Mutating a minibinder against a Spirosoma DUF4494 protein

The starting design is a 65-residue minibinder that lays two helices against its target, a DUF4494 domain-containing protein from Spirosoma. Every structure and binding outcome here is a computed prediction, and none comes from an experiment.

Target sequence, possibly one domain of the protein: MWFLAKIKYKVQDDLGKWKSFTEQFLLENILYGGAEKDLAKILEGRITDFEYDLAKVKFGQVYEPFNKGNFYKVTIEEKTYSAETDKEKIEILTHYVIAESVHEAEERADKYISTWVTDCTIIGAVKSKILGVWHPYNSEWQDDFKQRMLLLAEAGNESSDANQTTIFNPDGSVKKSELVSA

Starting binder sequence: ESAREKARKKALAKELRENIKILTREINRRIKAMEKNGEPSPQELREVMSKIQLIIAAIKIIQSL

Predicted complex (target, then binder):
């Protein structure tokens, strides 16, 4: 089961001003309580006081973390034929993919869905607010998540006069200039 | 054991069985795609394994109820 975590926290700068930050994550778990426990665990050491919303979400797939860049939300139209009803069925699927551009996100998604037996068409792609994916049993996702969180912590430490300013863009993606490795 | 606790365990077991069905369907879709595309990558295999591990964890919880 997939869960979308939306977290909000505030940090006080050196001038005593409060800045608000919002972060979004996908967590796969068997139950809500498992995802809630993992959320607290993966933010431990960076963010200790935060408000959160954790909701079960349904989407088609999130792709493995081989690419560098930000998470993109790709919208796919899937057409299937039902012999029982003699009718074409249309479903809208959401896929998440790491990419450096809309074009790369579309290419990666198109390559993936081309292996399917169903008729699929990409109808849109946009940068997602998702900053990381956690899975309790997938080391590739765990390593990718840890790397992304480390980069966030390093960006905060570099800002001597600004409070723990995130390396995130307003849409929740990681700023490209802060991702030095790939 | 209270009647309320017994009802909670029954509801949890039902939810876990439904979640196992959902994960099994997703595993089957991924295996079918791997068969079409030839040899799967190590990362594709790890994604399937991670979903299997979620199913195993769900079964262990059901057994403990």
């Amino acid at each position: 089961m997939w869960f979308l975590a939306k977290i909000k926290y505030k940090v006080q700068d050196d001038l005593g001003k409060w800045k608000s930050f919002t972060e979004q994550f996908l967590l796969e778990n068997i139950l809500y309580g498992g995802a809630e426990k993992d959320l607290a665990k993966i933010l431990e050491g960076r963010i200790t006081d935060f408000e959160y919303d954790l909701a079960k979400v349904k989407f088609g797939q999130v792709y493995e973390p081989f690419n560098k860049g930000n998470f993109y939300k790709v919208t796919i139209e899937e057409k299937t034929y039902s012999a029982e009803t003699d009718k074409e069925k249309i479903e809208i699927l959401t896929h998440y993919v790491i990419a450096e551009s809309v074009h790369e996100a579309e290419e990666r998604a198109d390559k993936y869905i081309s292996t399917w037996v169903t008729d699929c068409t990409i109808i849109g792609a946009v940068k997602s607010k998702i900053l990381g994916v956690w899975h309790p049993y997938n080391s590739e996702w765990q390593d990718d998540f840890k790397q992304r969180m480390l980069l966030l912590a390093e960006a905060g430490n570099e800002s001597s006069d600004a409070n723990q300013t995130t390396i995130f863009n307003p849409d929740g993606s990681v700023k490209k200039s802060e991702l030095v490795s790939a | 054991e209270s009647a309320r606790e017994k009802a909670r365990k029954k509801a949890l077991a039902k939810e876990l069985r439904e979640n196992i069905k959902i994960l099994t369907r997703e595993i089957n879709r991924r295996i079918k795609a791997m068969e079409k595309n030839g040899e799967p990558s190590p990362q594709e295999l790890r994604e399937v394994m991670s979903k299997i591990q979620l199913i195993i964890a769900a079964i262990k919880i059901i057994q403990s109820l």

In the binder's first helix, L12, E15 and L16 gather around the target's loop residue L31. Binder N19 and I22 lie against target M1, and N19 also hydrogen bonds to the backbone of target I30. Farther along, binder R29, K36 and N37 reach the target's T115 and W116.

In the second helix, binder S50, Q53 and L54 meet the target loop running from H135 to N138, with L54 also touching the target's E28, N29 and I30. Binder R46 and K51 form salt bridges with target E140 and E28 respectively, while binder E26 and E44 sit near the similarly charged target E28 and E64. Each variant alters the current lead, which at first is this design.

Would L16K be a step backward for this binder? Yes, predicted binding worsens sharply. The binder's L16, in the first helix, rests against target L31, and with lysine there the model cannot place the binder reliably. A charged side chain probably suits this hydrophobic contact poorly. The starting design remains the lead.

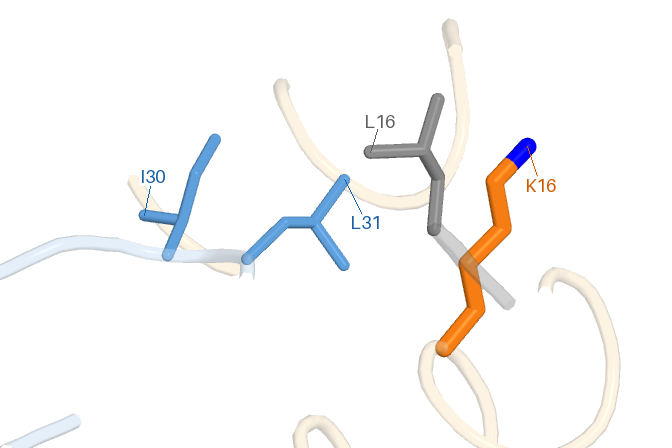
L16K beside target I30 and L31, with the old side chain gray, the new one orange and target residues blue, as in all the close-ups. Only one of the repeated predictions is pictured each time, with dashes for its possible hydrogen bonds; only those that persist from model to model count as bonds in the text.

Should we worry that E44G and A57E together might wreck binding? No, they are predicted to enhance it. Both lie in the second helix. Glycine at binder position 44 removes the negative charge near target E64 and makes no lasting contact itself. At 57, an alanine that only grazed target I30 and Y137 becomes a glutamate that hydrogen bonds to Y137.

Less repulsion and a new bond could each help, and the variant cannot separate them. The gain comes even though binder Q43 loses touch with target E140 and binder E47 loses a hydrogen bond to target W141. Both mutations carry forward into the new lead.

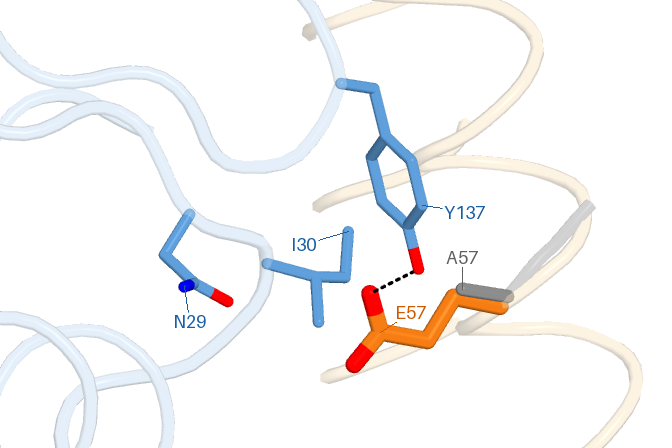
A57E with the target's N29, I30 and Y137.

How does I22Y change affinity for the target? It probably leaves the predicted affinity unchanged. Tyrosine lies against target M1 just as isoleucine did, so this first-helix position seems to have room for a ring without profiting from it. Binder E26 is no longer close to target E28, with no evident net benefit. The lead keeps I22.

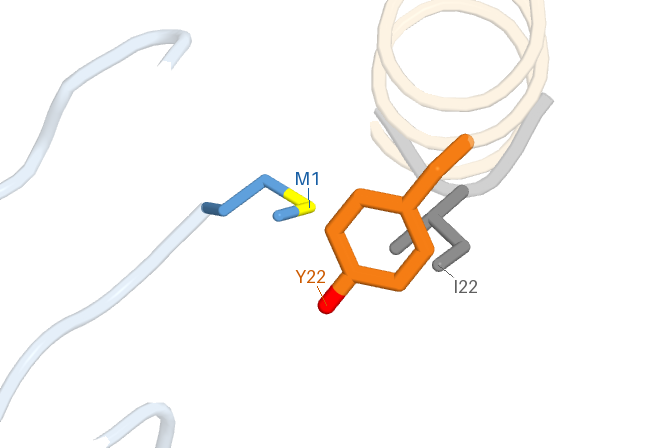
I22Y next to the target's M1.

Is the pair N19R and Q43R good or bad for binding? Very bad, according to the prediction. Arginine at binder position 19 still touches target M1 and leans on I30, but it gives up the asparagine's hydrogen bond to the I30 backbone and brings a positive charge near target K56. Binder I22 also loses contact with M1. In the second helix, R43 stays against target E64 and adds a salt bridge to E140. The chemistry makes N19R the likelier cause, though this pair alone cannot establish that. Neither is kept.

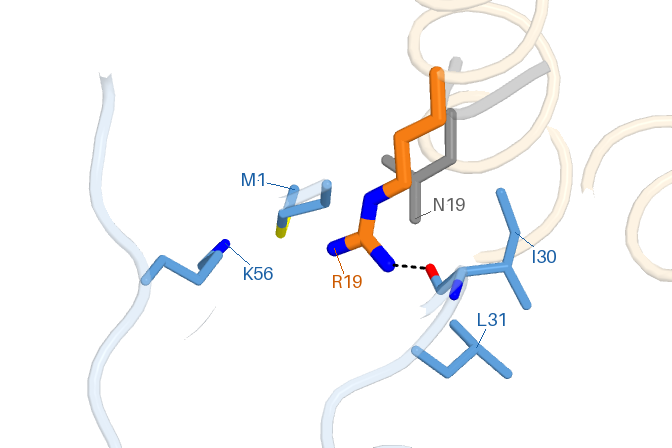
N19R among the target's M1, I30, L31 and K56.

Would Q43R by itself set the binder back? No, in the model it is more like standing still. The arginine keeps glutamine's contact with target E64, forms a salt bridge with E140 and hydrogen bonds to the backbone of target P65. These additions bring no clear gain, perhaps because surface polar bonds must compete with water. The lead keeps Q43, and the previous variant's large loss now points more firmly to N19R.

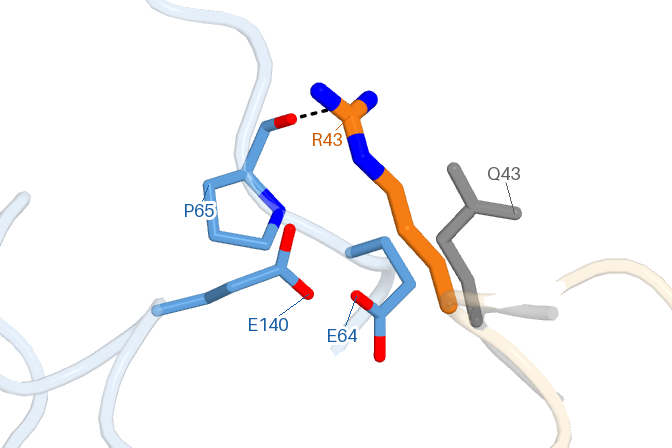
Q43R with the target's E64, P65 and E140.

Is there reason to fear for binding with N19D and L54M? Yes, it is predicted to worsen. Aspartate at binder position 19 stays against target M1 and forms a salt bridge with K56, but loses the bond to the I30 backbone. Unlike asparagine, it has no side-chain hydrogen to donate. Methionine at binder position 54 retains target E28, N29 and Y137 while trading H135 for I30.

Elsewhere, binder E15 pairs with target K56, and binder R29 engages target E78 and W116, yet the binder's L12, E15 and L16 all leave target L31. The new salt bridges apparently cannot make up for what is lost. Either mutation could be responsible, and both are dropped.

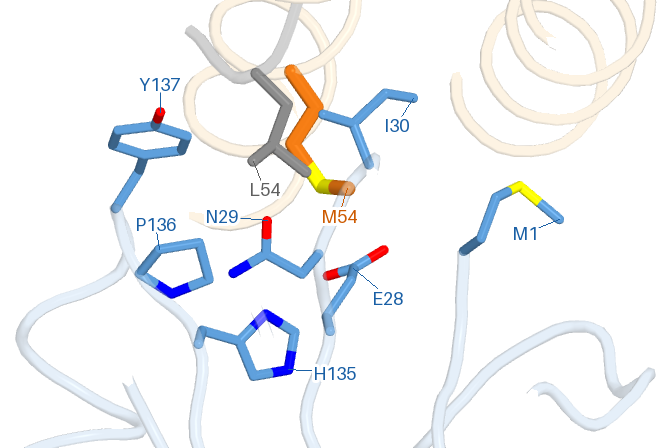
L54M surrounded by the target's M1, E28, N29, I30, H135, P136 and Y137.

What do L16M and S50I do to affinity? They are predicted to lower it greatly. In the lead, binder L16 touches both target I30 and L31, whereas methionine keeps only L31. Binder S50 lies against target H135 and Y137 and hydrogen bonds to the Y137 backbone. Isoleucine cannot make that bond, and touches H135 and N138 instead. Binder R46 also loses contact with target E140, and binder E57 loses its bond to Y137. A branched, nonpolar residue may crowd this loop, but both helices have changed, so the blame cannot be assigned. The lead stays as it is.

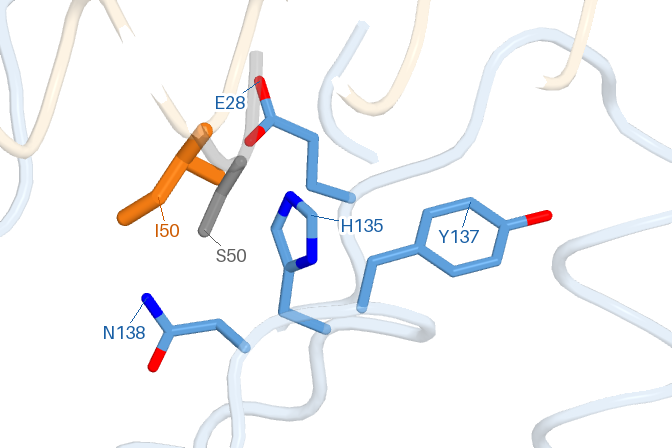
S50I with the target's E28, H135, Y137 and N138.

Is Q53D good or bad for binding? Neither, as far as the model can tell. Aspartate at this second-helix position rests against target Y137 as glutamine did, which suggests that the contact tolerates a shorter, charged side chain. The lead retains Q53.

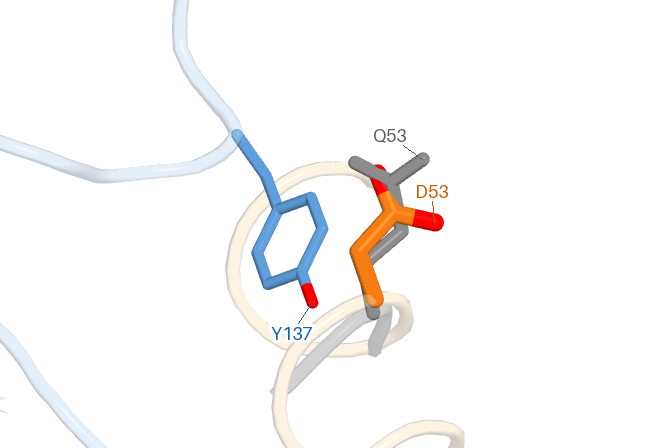
Q53D beside the target's Y137.

Would A33L with L54G be a step backward? Yes, a long one in predicted binding. Binder A33, in the first helix, only brushes target T115, while binder L54 sits among target E28, N29, H135 and Y137. After the two mutations, the model finds no dependable arrangement for the complex. Glycine removes a side chain that bridges two stretches of the target and also tends to destabilize helices, which is a plausible cause. Crowding by the larger L33 cannot be excluded. Both are discarded.

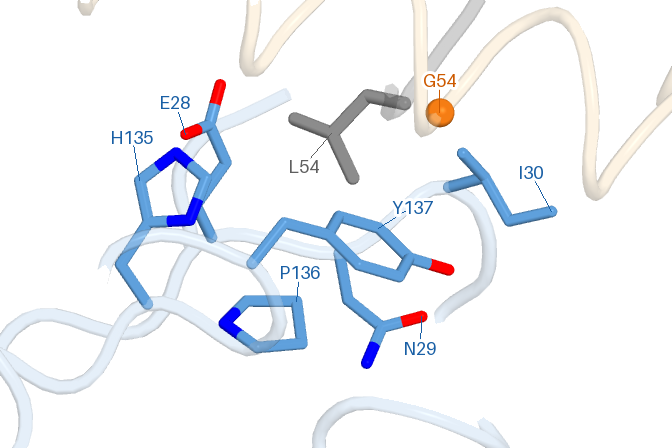
L54G amid the target's E28, N29, I30, H135, P136 and Y137.

Should S50Q worry us? Yes, binding is expected to weaken. Glutamine preserves the serine's contacts with target H135 and Y137, including the backbone hydrogen bond, and adds N138. However, binder R46, one turn away, loses its contact with target E140, as it did in the S50I variant. The inference is that position 50 needs to be small as well as able to hydrogen bond. Serine stays.

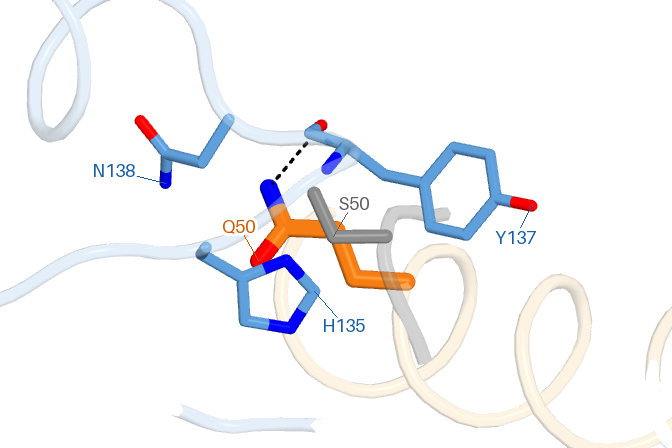
S50Q against the target's H135, Y137 and N138.

How does affinity respond to Q53I and E57A? The prediction is that it falls. Isoleucine at binder position 53 maintains the contact with target Y137, but alanine at 57 gives up the hydrogen bond and scarcely reaches that tyrosine. Since position 53 has already accepted aspartate, the lost bond is the more natural explanation, although isoleucine could carry its own cost. The lead is unchanged.

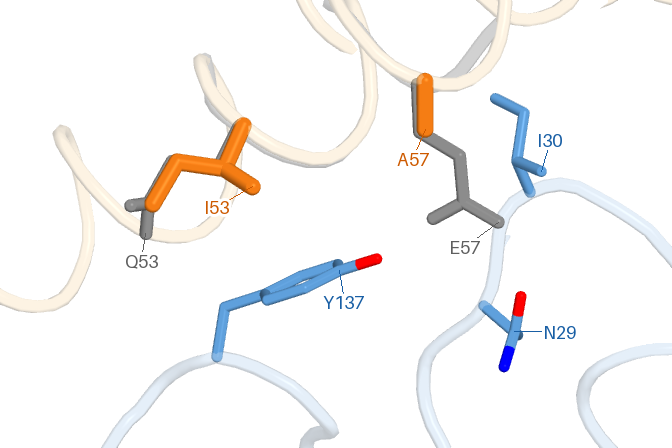
E57A and Q53I with the target's N29, I30 and Y137.

Good or bad for binding: K51L? Bad, in the computed result. The binder's K51 forms a salt bridge from the second helix to target E28, which lies in a strand. Leucine is shorter and uncharged, and hardly reaches E28. Binder E26 also ceases to be near E28, but any relief from that repulsion seems too little to replace the salt bridge. The lead keeps K51.

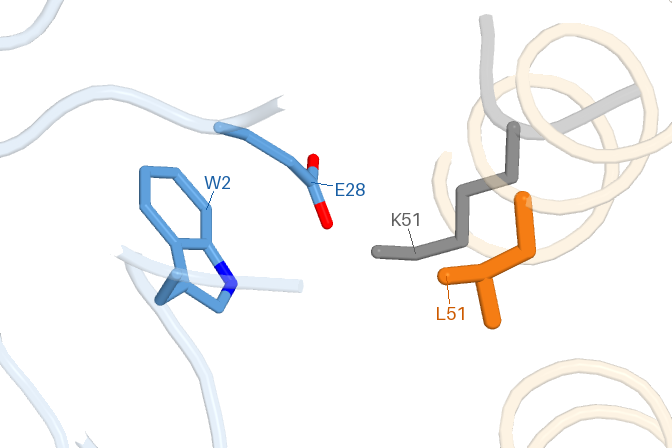
K51L near the target's W2 and E28.

Would E57L with A58K move the binder backward? Yes, predicted binding deteriorates badly. In the lead, binder E57 hydrogen bonds to target Y137 and binder A58 nestles against target I30. The variant has no reliably modelled binding position. Leucine cannot supply the bond, and lysine puts a long, charged chain where a methyl group met a hydrophobic residue, so either could contribute. Neither carries forward.

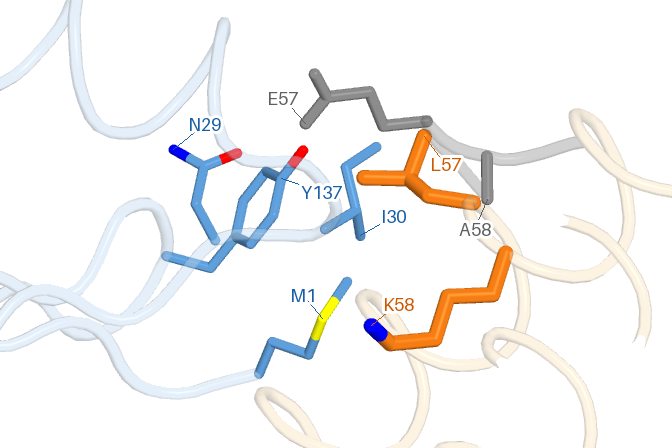
E57L and A58K with the target's M1, N29, I30 and Y137.

Might R29F and L54V damage binding? Yes, severely, the model predicts. Phenylalanine at binder position 29 settles against target W116, which the arginine only skimmed. Valine at binder position 54 touches target I30 and Y137 but no longer reaches E28, N29 or H135, and binder E57 loses its bond to Y137. New contacts from binder L23 to target M1 and from binder R30 to target Y112 do not rescue the variant.

Methionine, glycine and valine at 54 have now each accompanied a loss. That suggests leucine fits best, though each came with a second mutation. The lead stands.

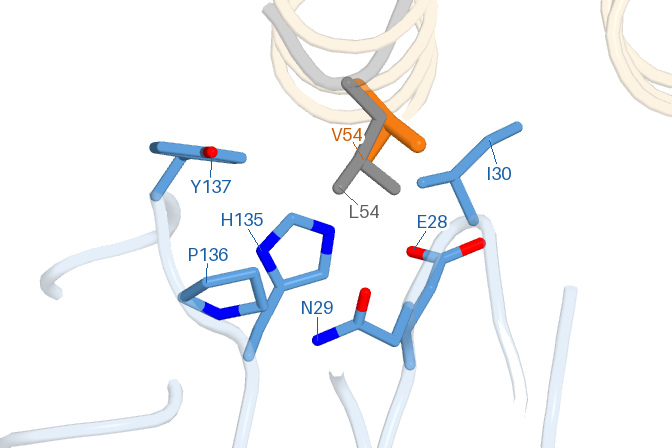
L54V among the target's E28, N29, I30, H135, P136 and Y137.

How does G44L change affinity for the target? It is predicted to raise it. Neither glycine nor leucine at this binder position holds a persistent contact with the target, and the one contact gained is a salt bridge from binder R29, in the other helix, to target E78. The contacts therefore offer no direct explanation. Leucine favors a helix much more than glycine does, so it may steady the second helix without restoring the original negative charge near target E64. This variant becomes the current lead, carrying L44 and E57.

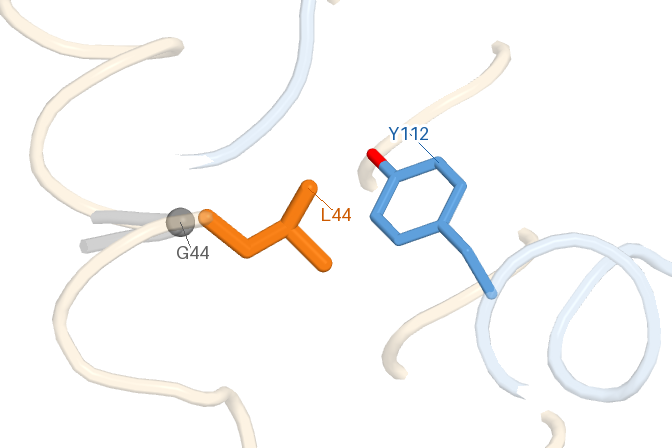
G44L shown with the target's Y112.

Is E15F good or bad for binding? Very bad, by the model's estimate. Binder E15 lies against target L31. Phenylalanine keeps that contact and extends to target M1, while binder I22 loses its own contact with M1. The ring may disturb how the first helix sits, although these modest changes do not fully explain so large a drop. The lead keeps E15.

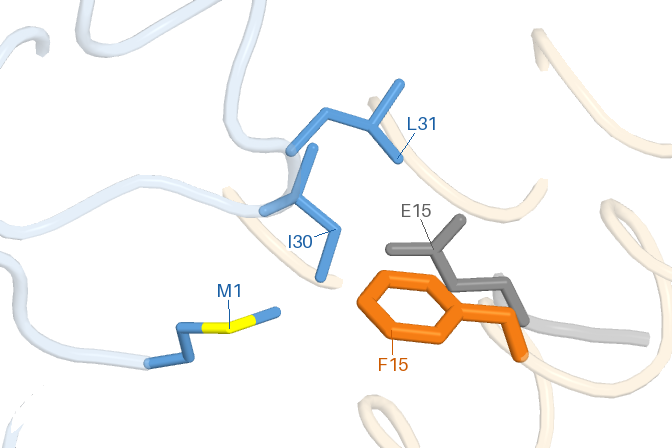
E15F with the target's M1, I30 and L31.

Would E15D and E26N together be a step backward? Yes, modelled binding worsens. Aspartate at binder position 15 keeps the charge but is one carbon shorter, and only grazes target L31. Asparagine at binder position 26 removes the negative charge near target E28 and makes no consistent contact, while binder R30 gains a contact with target Q61. Easing repulsion should help in principle, so the shortened reach to L31 is a reasonable suspect, but the two effects are not separated. Both mutations are set aside.

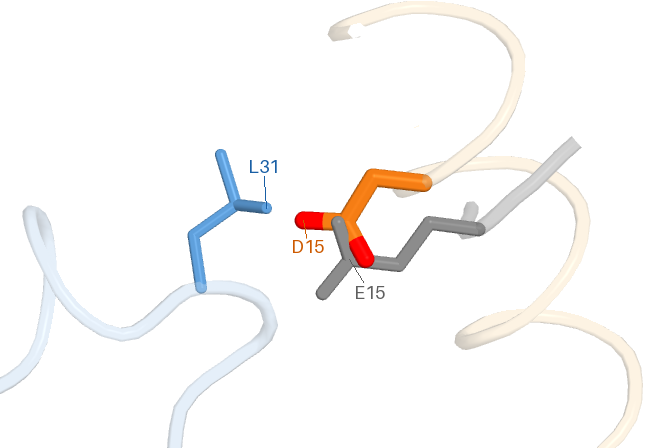
E15D next to the target's L31.

Should we be concerned about I22V with E57K? Yes, the pair is predicted to weaken binding. Valine at binder position 22 still touches target M1. Lysine at binder position 57 remains against target Y137 but loses the glutamate's hydrogen bond and its contact with I30. Binder R29 also loses its salt bridge to target E78, and binder N37 its bond to the backbone of target T115. Every variant replacing E57 has fared worse, which supports a role for glutamate there, though none changes it alone. The lead is retained.

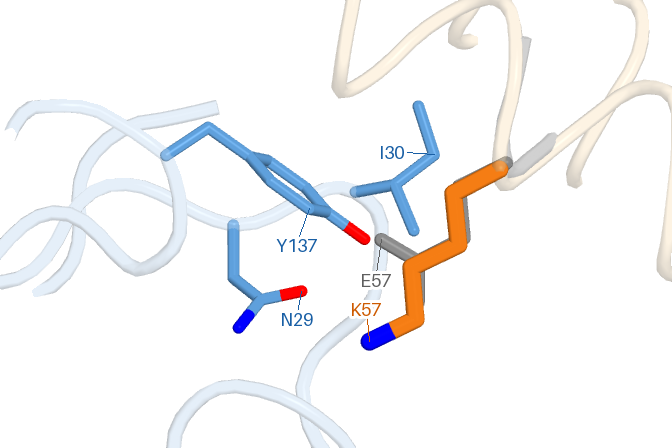
E57K beside the target's N29, I30 and Y137.

The best design overall is the lead produced by G44L, which differs from the start by E44L and A57E. Its predicted binding is far better than the starting design's, and its interface is modelled with confidence.

Final binder sequence: ESAREKARKKALAKELRENIKILTREINRRIKAMEKNGEPSPQLLREVMSKIQLIIEAIKIIQSL

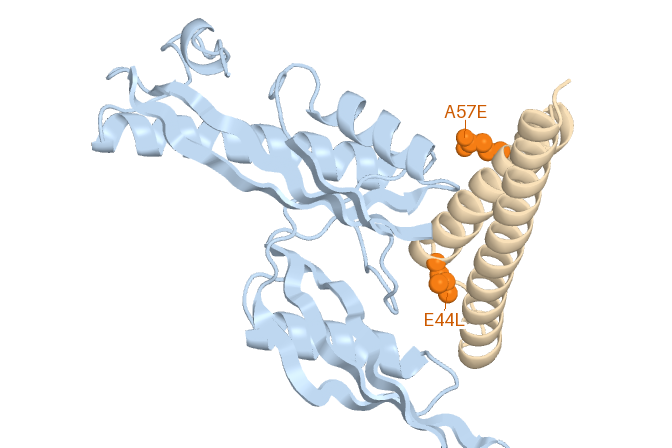
The whole final complex, with the target pale blue, the binder pale orange and the side chains that differ from the start as orange spheres.

For this target, the predictions favor a first helix that covers L31 and M1. That means leucine at binder position 16, alongside L12, with glutamate at 15 and an asparagine at 19 that bonds to the target's I30 backbone. In the second helix they favor a small serine at 50 for the target's Y137 backbone and lysine at 51 for its E28. With less direct evidence, they also favor leucine at 54 between the target's E28 and H135 regions, glutamate at 57 for its Y137, and alanine at 58 against its I30. Binder position 44 does best with a neutral, helix-forming residue, while 22, 43 and 53 each tolerate a substitution without gaining from it.

The predictions disfavor lysine at binder position 16, an aromatic ring at 15, larger side chains at 50 and loss of the salt bridge at 51. Variants that put a charge at 19 or shrink 54 also fare poorly. Extra salt bridges or hydrophobic contacts do not by themselves improve predicted binding, especially when they come at the expense of the existing fit around the target's I30, L31 and Y137.